A protein surface rich in small and branched nonpolar side chains poses a problem of fit. A binder must cover them closely enough to displace water, without crowding them or leaving nearby polar groups short of hydrogen bonds. Here that surface is a largely helical patch, edged by strand and loop, on a NUDIX hydrolase from Mycobacteroides, and the binder is a nanobody. Every structure and binding effect below, however plausible, is computed rather than measured.

Target sequence: MSFSVGVAGIVINETDVLIIQRADSGTWESSGGVLEHGETFVEGVRREVLEETGVIVDVHELAVCYLNTSKHVVALAFRCTPQSGTPRPGAESLAVQWVPVAEAVARLNPVFAIRVSDALRPSGQPAVCHHDGVTLIDCRPQGR

Starting nanobody: EVQLVESGGGLVQAGGSLRLSCVASGINANLEFAAWYRQPPGNERDWVATIYRTQIAYADSVKGRFTVSRDNAKNTLYLQMNSLEPEDTATYYCWDVSRNIWGQGTLVTVSS

Modelled complex:
């Protein structure tokens, strides 16, 4: 009966993005997971990215806030850059890859591809978006 | 406010070629991060190709036959389709990934 809070790190190096294949679904996404009690958002993002990918990141600005209306998840996606570490799968990931942004669109569903686009935007107002897990319902601000 | 209009679709025989255009209009329109998708009759949309700055990626099914290019002066994205086959029949859509805006689509029919 409650919402869960998720955090995600959109890890960008130049024009490459780090994506993971989730163990539970087999789908490709950015790194992320449920925020734990006692963590700040930055701490949660760093932990999830490290656990899932082996990469230690700098966490920058919030790019987008998503509400999954079907699963009742609020997800906060932050722009990140790599600091250190070599990509490797964790317990919850089958694969971890750096891919060119153009190729990431093919691997990610449109909902997640938009998160990458938002993180690539120069600094500005974060987007607030709603989706049902399959279809993007809306985002604000529009056309940014 | 940005709008995308695809054109160039039509009927072509197998082995033929077509060039599709996607024109972006509106304030600050550009196609820096854009993609082509296609929807075969009765099926879901399939990814065809993506352009991000100078990076271009293609679906395996079209690699070597299709070429994406962009004319920044005209805010136009092109899809050159060569060696067309009946399985290429679909409505082709342009997607501005940054703005999450789709065009209306243009129908391509490839006959035997």
């Amino acid at each position: 009966m409650s919402f869960s809070v998720g955090v995600a790190g959109i890890v960008i190096n130049e024009t490459d993005v780090l994506i993971i294949q989730r163990a539970d679904s087999g789908t490709w996404e950015s790194s992320g997971g449920v925020l734990e009690h006692g963590e700040t958002f930055v701490e949660g993002v760093r932990r999830e990215v490290l656990e899932e990918t082996g990469v230690i990141v700098d966490v920058h600005e919030l790019a987008v806030c998503y509400l999954n209306t079907s699963k009742h998840v609020v997800a906060l996606a932050f722009r990140c850059t790599p600091q250190s570490g070599t990509p490797r799968p964790g317990a919850e990931s089958l694969a971890v890859q750096w891919v060119p942004v153009a190729e990431a669109v093919a691997r990610l569903n449109p909902v997640f591809a938009i998160r990458v686009s938002d993180a690539l935007r120069p600094s500005g107002q974060p987007a607030v978006c709603h989706h049902d897990g399959v279809t993007l319902i809306d985002c604000r601000p529009q056309g940014r | 406010e940005v709008q995308l209009v695809e054109s160039g679709g039509g009927l072509v025989q197998a082995g033929g070629s077509l060039r599709l255009s996607c024109v972006a209009s509106g304030i600050n329109a550009n196609l820096e991060f854009a993609a082509w998708y296609r929807q075969p009759p009765g099926n879901e949309r399939d990814w065809v190709a993506t352009i991000y700055r100078t990076q271009i990626a293609y679906a395996d099914s079209v690699k070597g036959r299709f070429t994406v290019s962009r004319d920044n002066a005209k805010n136009t994205l092109y899809l050159q389709m060569n060696s067309l086959e009946p399985e290429d029949t679909a409505t082709y859509y342009c997607w501005d990934v940054s703005r999450n805006i789709w065009g209306q689509g243009t129908l391509v029919t490839v006959s035997s």

Residues are numbered sequentially along each chain, without an antibody numbering scheme. All substitutions are in the binder, mostly in its three binding loops, CDR1 to CDR3, and each trial is built on and compared with the best design so far.

## Trial 1: Positions 55 and 100

Problem: Binder Q55 in CDR2 hydrogen-bonds to the target's T15 and to its backbone at T15, V101 and A102, and rests on its P100. Binder N100 in CDR3 lies against target I114. What is Q55S/N100L likely to do to binding?

Solution: Likely diminish it greatly. L100 adds target L136 to its contacts, but S55 only grazes the target. Serine is probably too short to reproduce glutamine's hydrogen bonds, though neither substitution is tested alone.

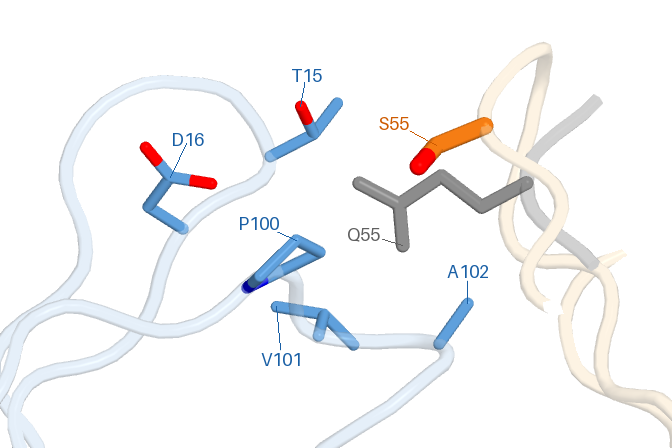
Q55S beside target T15, P100, V101 and A102, with the old side chain gray, the new one orange and target residues blue. Here and below, any dashes link polar atoms that lie close in one sampled model; a bond that most other predictions lack is treated as absent in the text.

## Trial 2: Position 99

Problem: Binder R99 in CDR3 rests against target G143. Does R99T make the binder stick better in the model?

Solution: No, predicted binding stays roughly where it was, and R99 is kept. Threonine reaches the same glycine, so this contact seems to need neither arginine's length nor its charge.

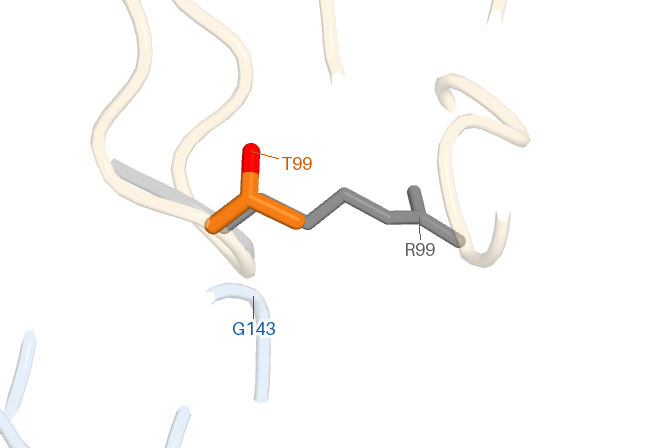
R99T beside target G143.

## Trial 3: Position 95

Problem: Binder W95 in CDR3 covers target P110 and I114. True or false: W95T and the best design so far are predicted to bind about equally?

Solution: False; the variant is predicted to bind worse. T95 makes no lasting contact, and binder S98 loses its hydrogen bond to target S117. A small side chain probably cannot span the nonpolar surface that the broad indole ring covers.

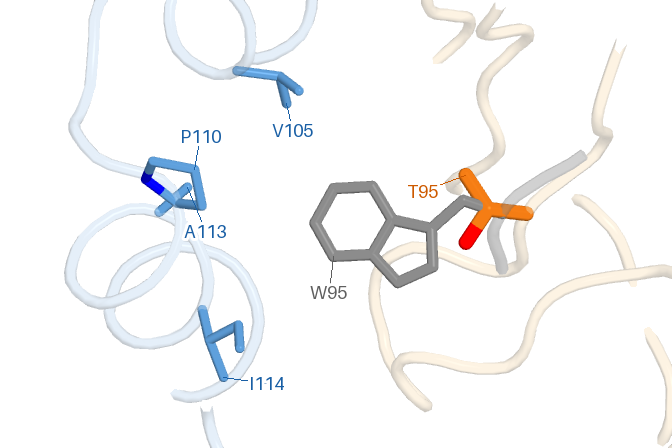
W95T with target V105, P110, A113 and I114.

## Trial 4: Positions 98 and 100

Problem: In CDR3, binder S98 hydrogen-bonds to target S117 and has a backbone hydrogen bond with target R121, while binder N100 meets target I114. What is the expected effect of S98K/N100S?

Solution: Binding is expected to weaken. S100 still meets I114, but K98 loses both hydrogen bonds and only skims target S117 and R144. A long, positive side chain may be unwelcome near those arginines, although N100S could also contribute.

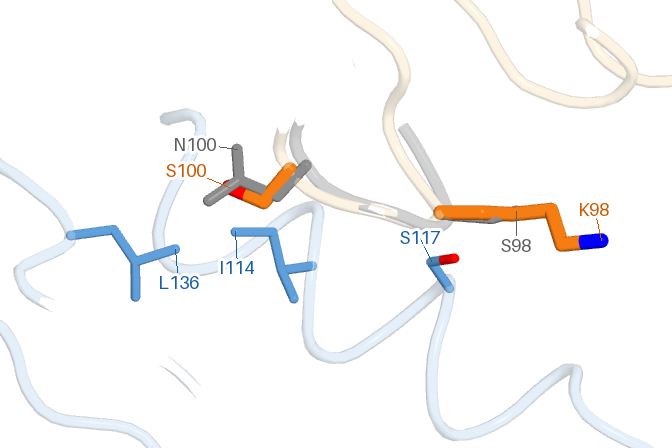
S98K/N100S with target I114, S117 and L136.

## Trial 5: Positions 50 and 56

Problem: In CDR2, binder T50 sits against target A102 and V105, and binder I56 just brushes A102. Would you expect T50I/I56Q to tighten binding?

Solution: No, predicted binding is much worse. I50 adds target A106, and Q56 remains marginal. Elsewhere, binder A57 leaves target E103, and CDR3 trades a side-chain hydrogen bond to target S117 for backbone ones. These shifts do not clearly explain so large a loss.

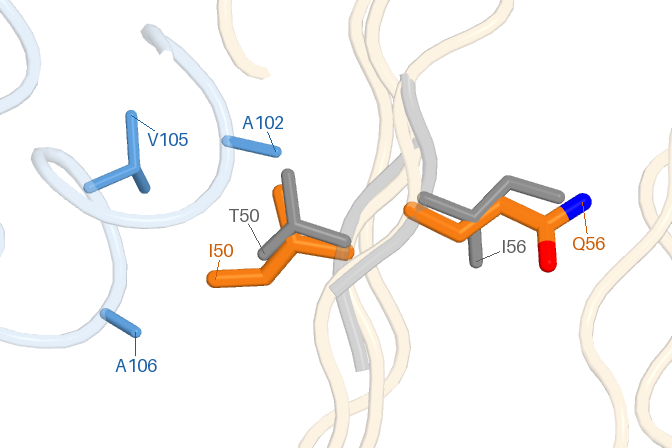
T50I/I56Q with target A102, V105 and A106.

## Trial 6: Positions 33 and 98

Problem: Binder F33 in CDR1 packs against target V101, V105, S117 and L120, and binder S98 has hydrogen bonds with target S117 and R121. True or false: F33I/S98G leaves predicted binding about the same?

Solution: False; the variant is predicted to bind better and becomes the best design so far. I33 keeps only S117, which G98 hardly touches, so the contacts do not explain the gain. Smaller residues may let the loops settle more comfortably, but neither substitution can take the credit alone.

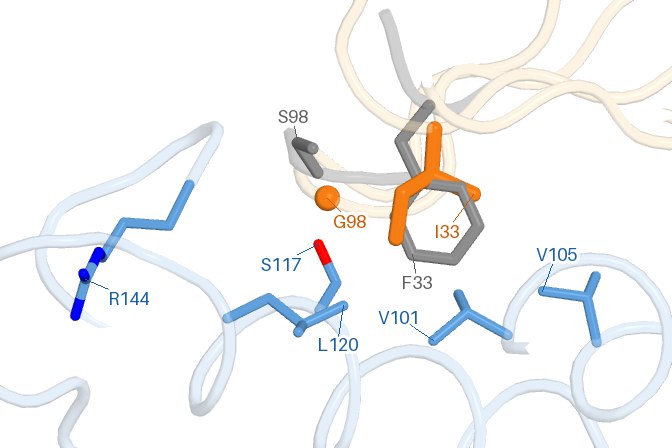
F33I/S98G with target V101, V105, S117 and L120.

## Trial 7: Positions 97 and 98

Problem: In CDR3, binder V97 rests on target A113, and binder G98 grazes target S117. How is V97I/G98S likely to affect binding?

Solution: It likely diminishes it. I97 contacts target V105 instead of A113, and S98 hydrogen-bonds to S117 through both backbone and side chain. Those bonds may not repay the cost of shedding water or losing glycine's flexibility, or isoleucine may fit poorly.

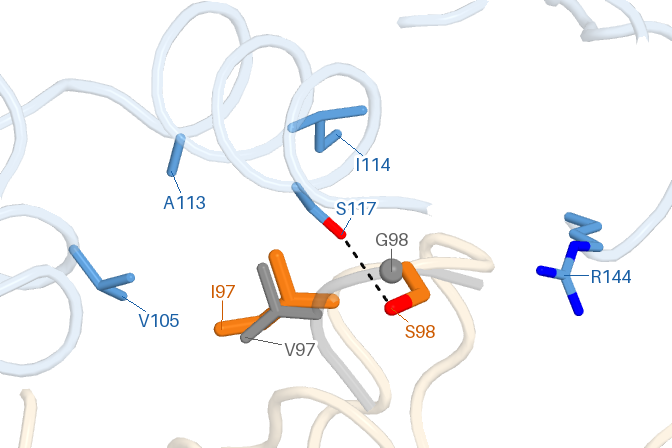
V97I/G98S with target V105, A113, I114 and S117.

## Trial 8: Positions 95 and 97

Problem: Binder W95 lies over target P110 and I114, and binder V97 over target A113. Does W95M/V97L improve modelled binding?

Solution: No, it makes it far worse. L97 forms a backbone hydrogen bond to target S117, and binder I33 shifts from S117 to target V105, but M95 finds no stable contact. As with threonine, losing the tryptophan ring is the likely cost, leaving leucine's own effect unknown.

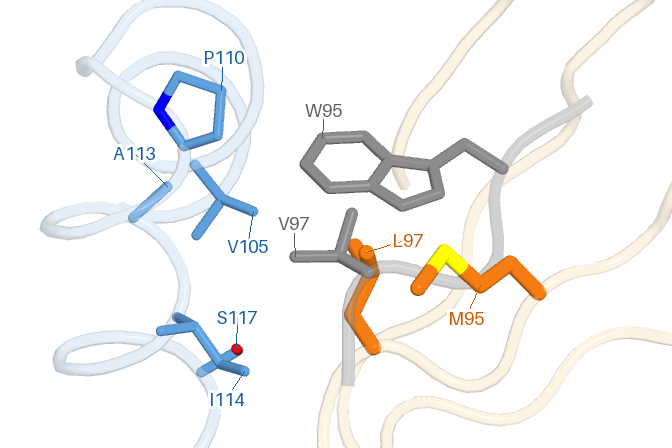
W95M/V97L with target P110, A113, I114 and S117.

## Trial 9: Positions 52 and 56

Problem: Binder Y52 in CDR2 nestles against target T15, V101 and L120, while binder I56 only skims target A102. True or false: Y52L/I56L is predicted to bind about as well as the best design so far?

Solution: False; it is predicted to bind far worse. The model gives no reliable placement for the binder, so new contacts cannot be read. Tyrosine has many more neighbours on the target than I56, making its loss the likelier cause.

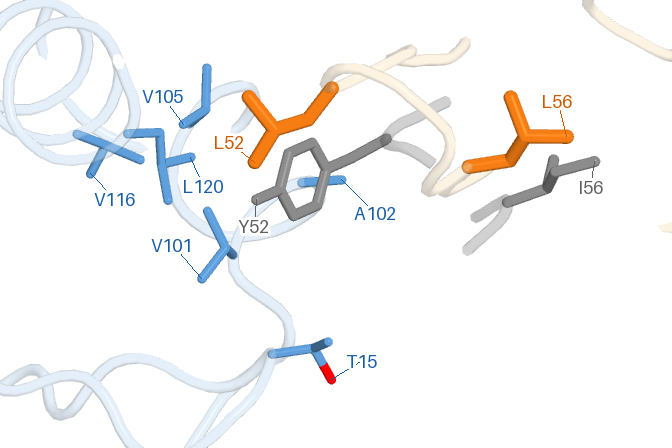
Y52L/I56L with target T15, V101, A102 and L120.

## Trial 10: Position 52

Problem: Binder Y52 bridges target T15, V101 and L120. What is Y52M alone likely to do to binding?

Solution: Likely diminish it sharply. The binder's position again becomes uncertain, this time from a single substitution. Methionine is nonpolar and fairly long, so greasiness seems insufficient: the site probably needs tyrosine's flat ring, its hydroxyl or both.

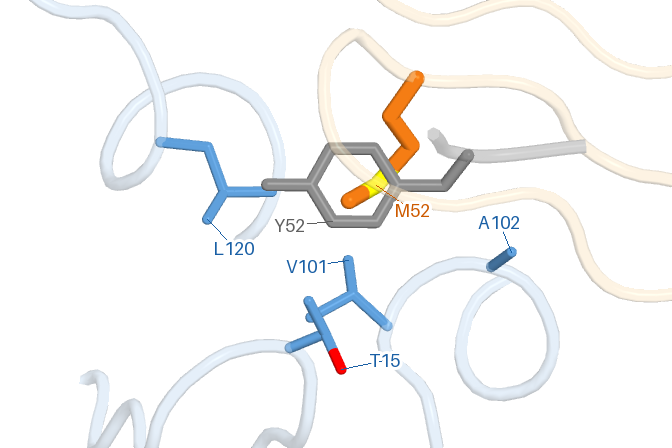
Y52M with target T15, V101, A102 and L120.

## Trial 11: Positions 33 and 52

Problem: Binder I33 touches target S117, and binder Y52 touches target T15, V101 and L120. Should I33R/Y52F bind more tightly in the model?

Solution: No, predicted binding falls steeply, and no trustworthy complex emerges. Phenylalanine keeps the ring but drops the hydroxyl, while arginine brings charge near a nonpolar patch. Either could be responsible, so this does not establish that the hydroxyl is essential.

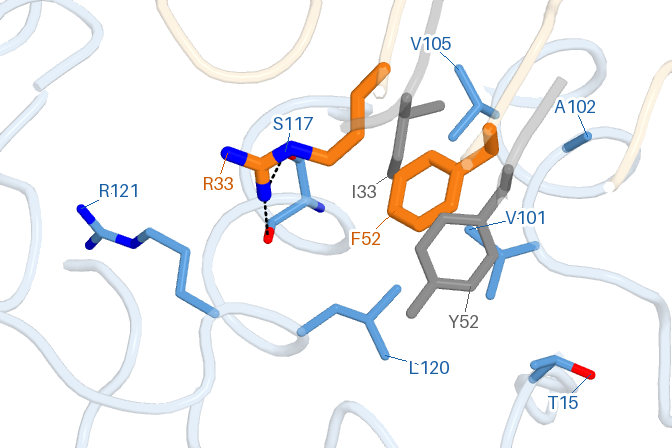
I33R/Y52F with target T15, V101, V105, S117 and L120.

## Trial 12: Positions 33 and 99

Problem: Binder I33 rests on target S117, and binder R99 now lies against target G143 and R144. True or false: I33L/R99T makes little difference to predicted binding?

Solution: False; predicted binding improves, and both substitutions are carried forward. L33 reaches target V101 and V105 as well as S117. T99 keeps G143 and forms a backbone-to-backbone hydrogen bond with R144, while binder V97 gains target I114. R99T alone was neutral earlier, which points toward leucine's fuller packing, but that test used a different background.

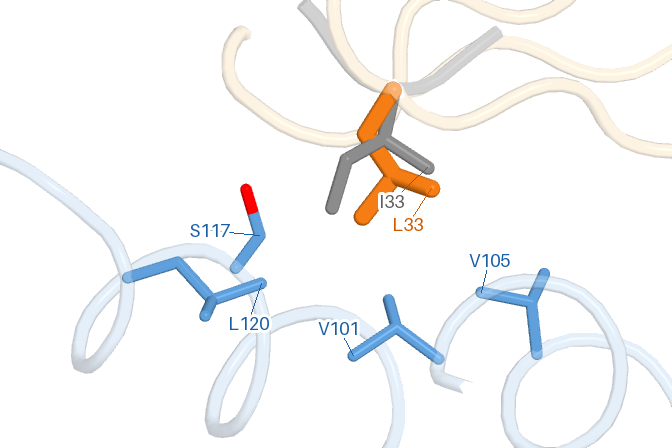
I33L with target V101, V105, S117 and L120.

## Trial 13: Position 97

Problem: Binder V97 now leans on target I114. What is V97L likely to do to binding?

Solution: Likely enhance it, and the variant becomes the best design so far. L97 spans target V105, A113 and I114, and its backbone hydrogen-bonds to target S117. Leucine's longer reach apparently outweighs what is lost, including binder L33's contact with V105 and binder T99's bond to target R144. This strengthens the suspicion that W95M drove the loss in trial 8.

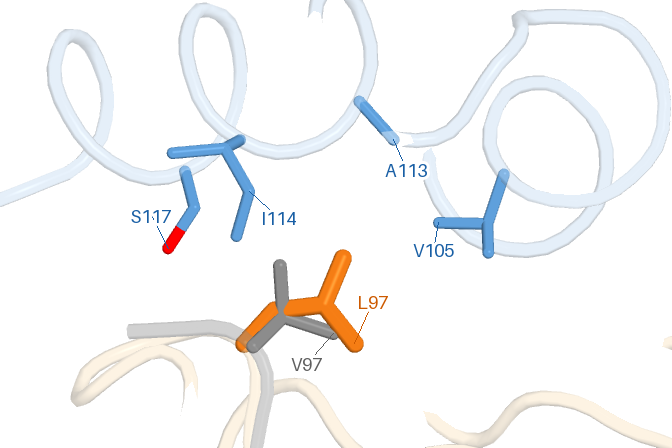
V97L with target V105, A113, I114 and S117.

## Trial 14: Positions 52 and 56

Problem: Binder Y52 still sits against target T15, V101 and L120, with binder I56 at the edge of target A102. Is Y52R/I56K expected to help the binder hold on?

Solution: No, predicted binding is far weaker, with no dependable bound arrangement. Losing tyrosine may be enough, as it was with methionine, and bringing positive charges toward valine and leucine could add a penalty.

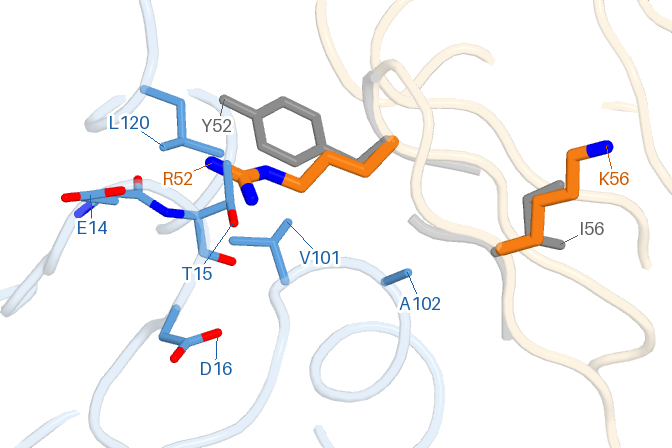
Y52R/I56K laid onto the earlier design's pose, with target T15, V101, A102 and L120.

## Trial 15: Position 50

Problem: Binder T50 contacts target A102 and V105. True or false: T50I and the best design so far are predicted to bind about equally?

Solution: True, about equally, so T50 stays. I50 adds target A106 and binder L33 regains V105, but binder A57 loses target E103, and these changes may cancel. The loss in trial 5 may therefore reflect I56Q or the pairing, though the background has since changed.

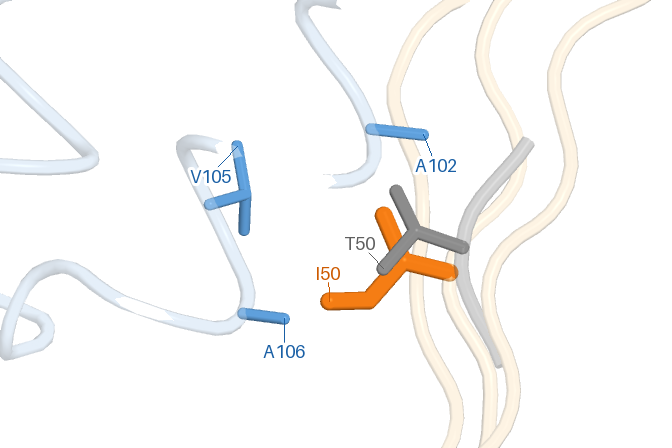
T50I with target A102, V105 and A106.

## Trial 16: Positions 50 and 55

Problem: Binder T50 fits against target A102 and V105, and binder Q55 hydrogen-bonds to target T15 and the backbone at V101 and A102. What effect should T50W/Q55W have on modelled binding?

Solution: It weakens it greatly, and the binder cannot be placed with confidence. Two bulky rings probably crowd this end of the helix, and tryptophan cannot copy glutamine's combination of hydrogen-bond donor and acceptor. Their separate effects are unknown.

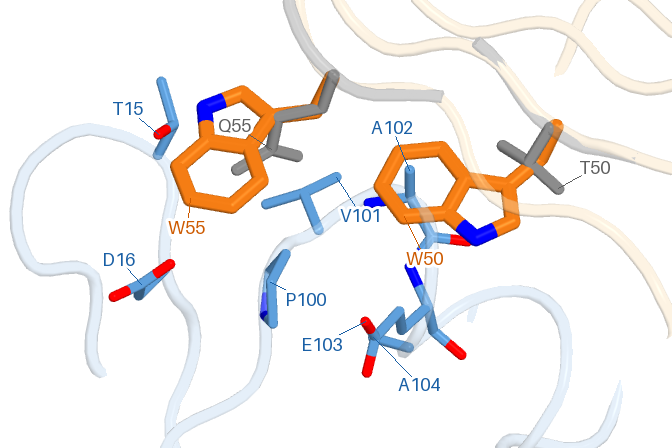
T50W/Q55W laid onto the earlier design's pose, with target T15, P100, V101, A102 and E103.

## Trial 17: Positions 33 and 99

Problem: Binder L33 meets target V101 and S117, and binder T99 meets target G143. Would L33T/T99M be predicted to bind better?

Solution: No, it is predicted to bind much worse, leaving the complex ill defined. Position 99 has accepted both arginine and threonine, so the smaller, more polar residue at 33 is the likelier cause, although methionine is not cleared.

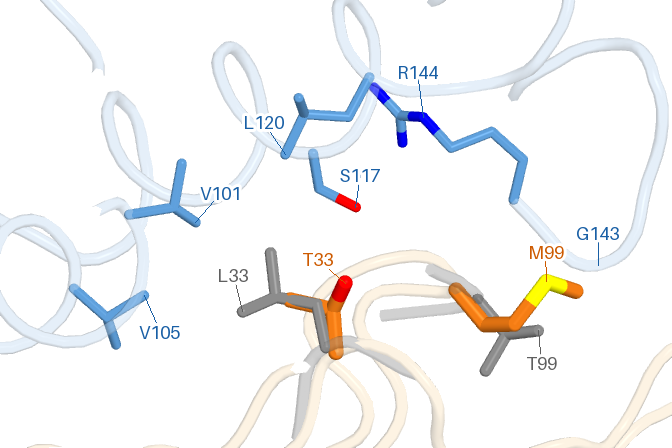
L33T/T99M laid onto the earlier design's pose, with target V101, V105, S117 and G143.

## Trial 18: Positions 50 and 52

Problem: Binder T50 lies against target A102 and V105, and binder Y52 against target T15, V101 and L120. True or false: T50I/Y52I roughly preserves predicted binding?

Solution: False; the variant is predicted to bind far worse and has no convincing placement. T50I alone was neutral in this same background, which implicates Y52I. A compact, branched side chain probably cannot stand in for tyrosine.

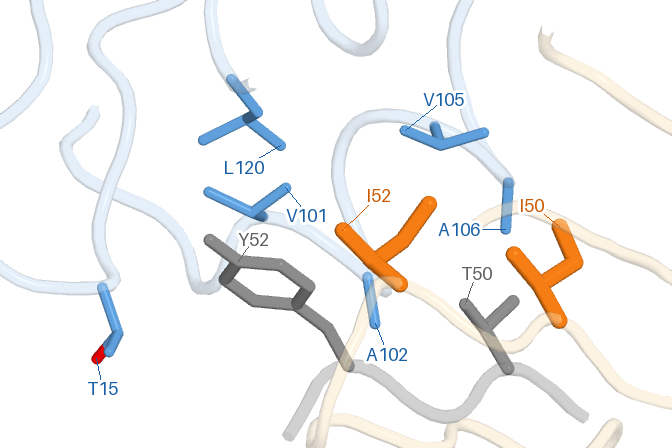
T50I/Y52I with target T15, V101, A102, V105 and L120.

## What this target wants

The best design overall comes from trial 13 and carries F33L/V97L/S98G/R99T. Its modelled interface is confident, and it is predicted to bind far better than the starting nanobody.

Final nanobody: EVQLVESGGGLVQAGGSLRLSCVASGINANLELAAWYRQPPGNERDWVATIYRTQIAYADSVKGRFTVSRDNAKNTLYLQMNSLEPEDTATYYCWDLGTNIWGQGTLVTVSS

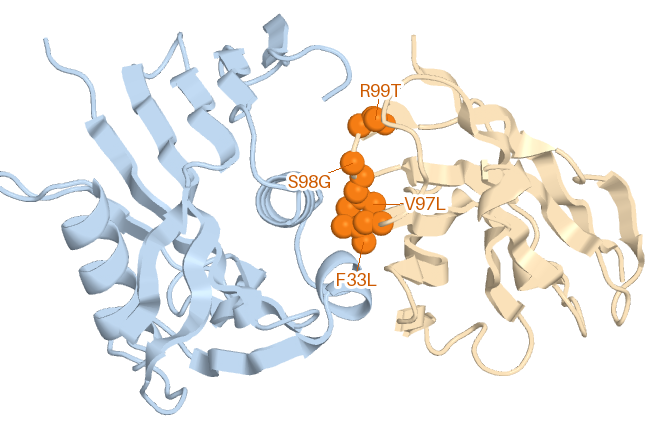
The whole final complex, with the target pale blue, the binder pale orange and side chains that differ from the start as orange spheres.

The predictions favor keeping three of the binder's original side chains. Y52 covers target T15, V101 and L120, and W95 covers target P110 and I114. Q55 supplies a long, neutral amide for target T15 and the nearby backbone, although it was only ever replaced alongside another substitution.

Around these, the predictions favor medium-sized nonpolar side chains on the binder: leucine at 97 against target V105, A113 and I114, and leucine at 33 against target V101 and S117. Glycine at 98 appears in each improved design and ends with a backbone hydrogen bond to S117. Binder position 50 accepts threonine or isoleucine, and 99 accepts arginine or threonine. Binder W47, A57 and N100 complete the interface against target A106, A102 and E103, and I114, respectively.

The predictions argue against giving up the aromatic side chains at binder positions 52 and 95. With less certainty, since the evidence comes from paired substitutions, they also disfavor polar or charged residues at 33, lysine at 98, and tryptophans at 50 and 55. Added contacts alone are a poor guide here: the predictions favor a close fit that leaves the main anchors in place.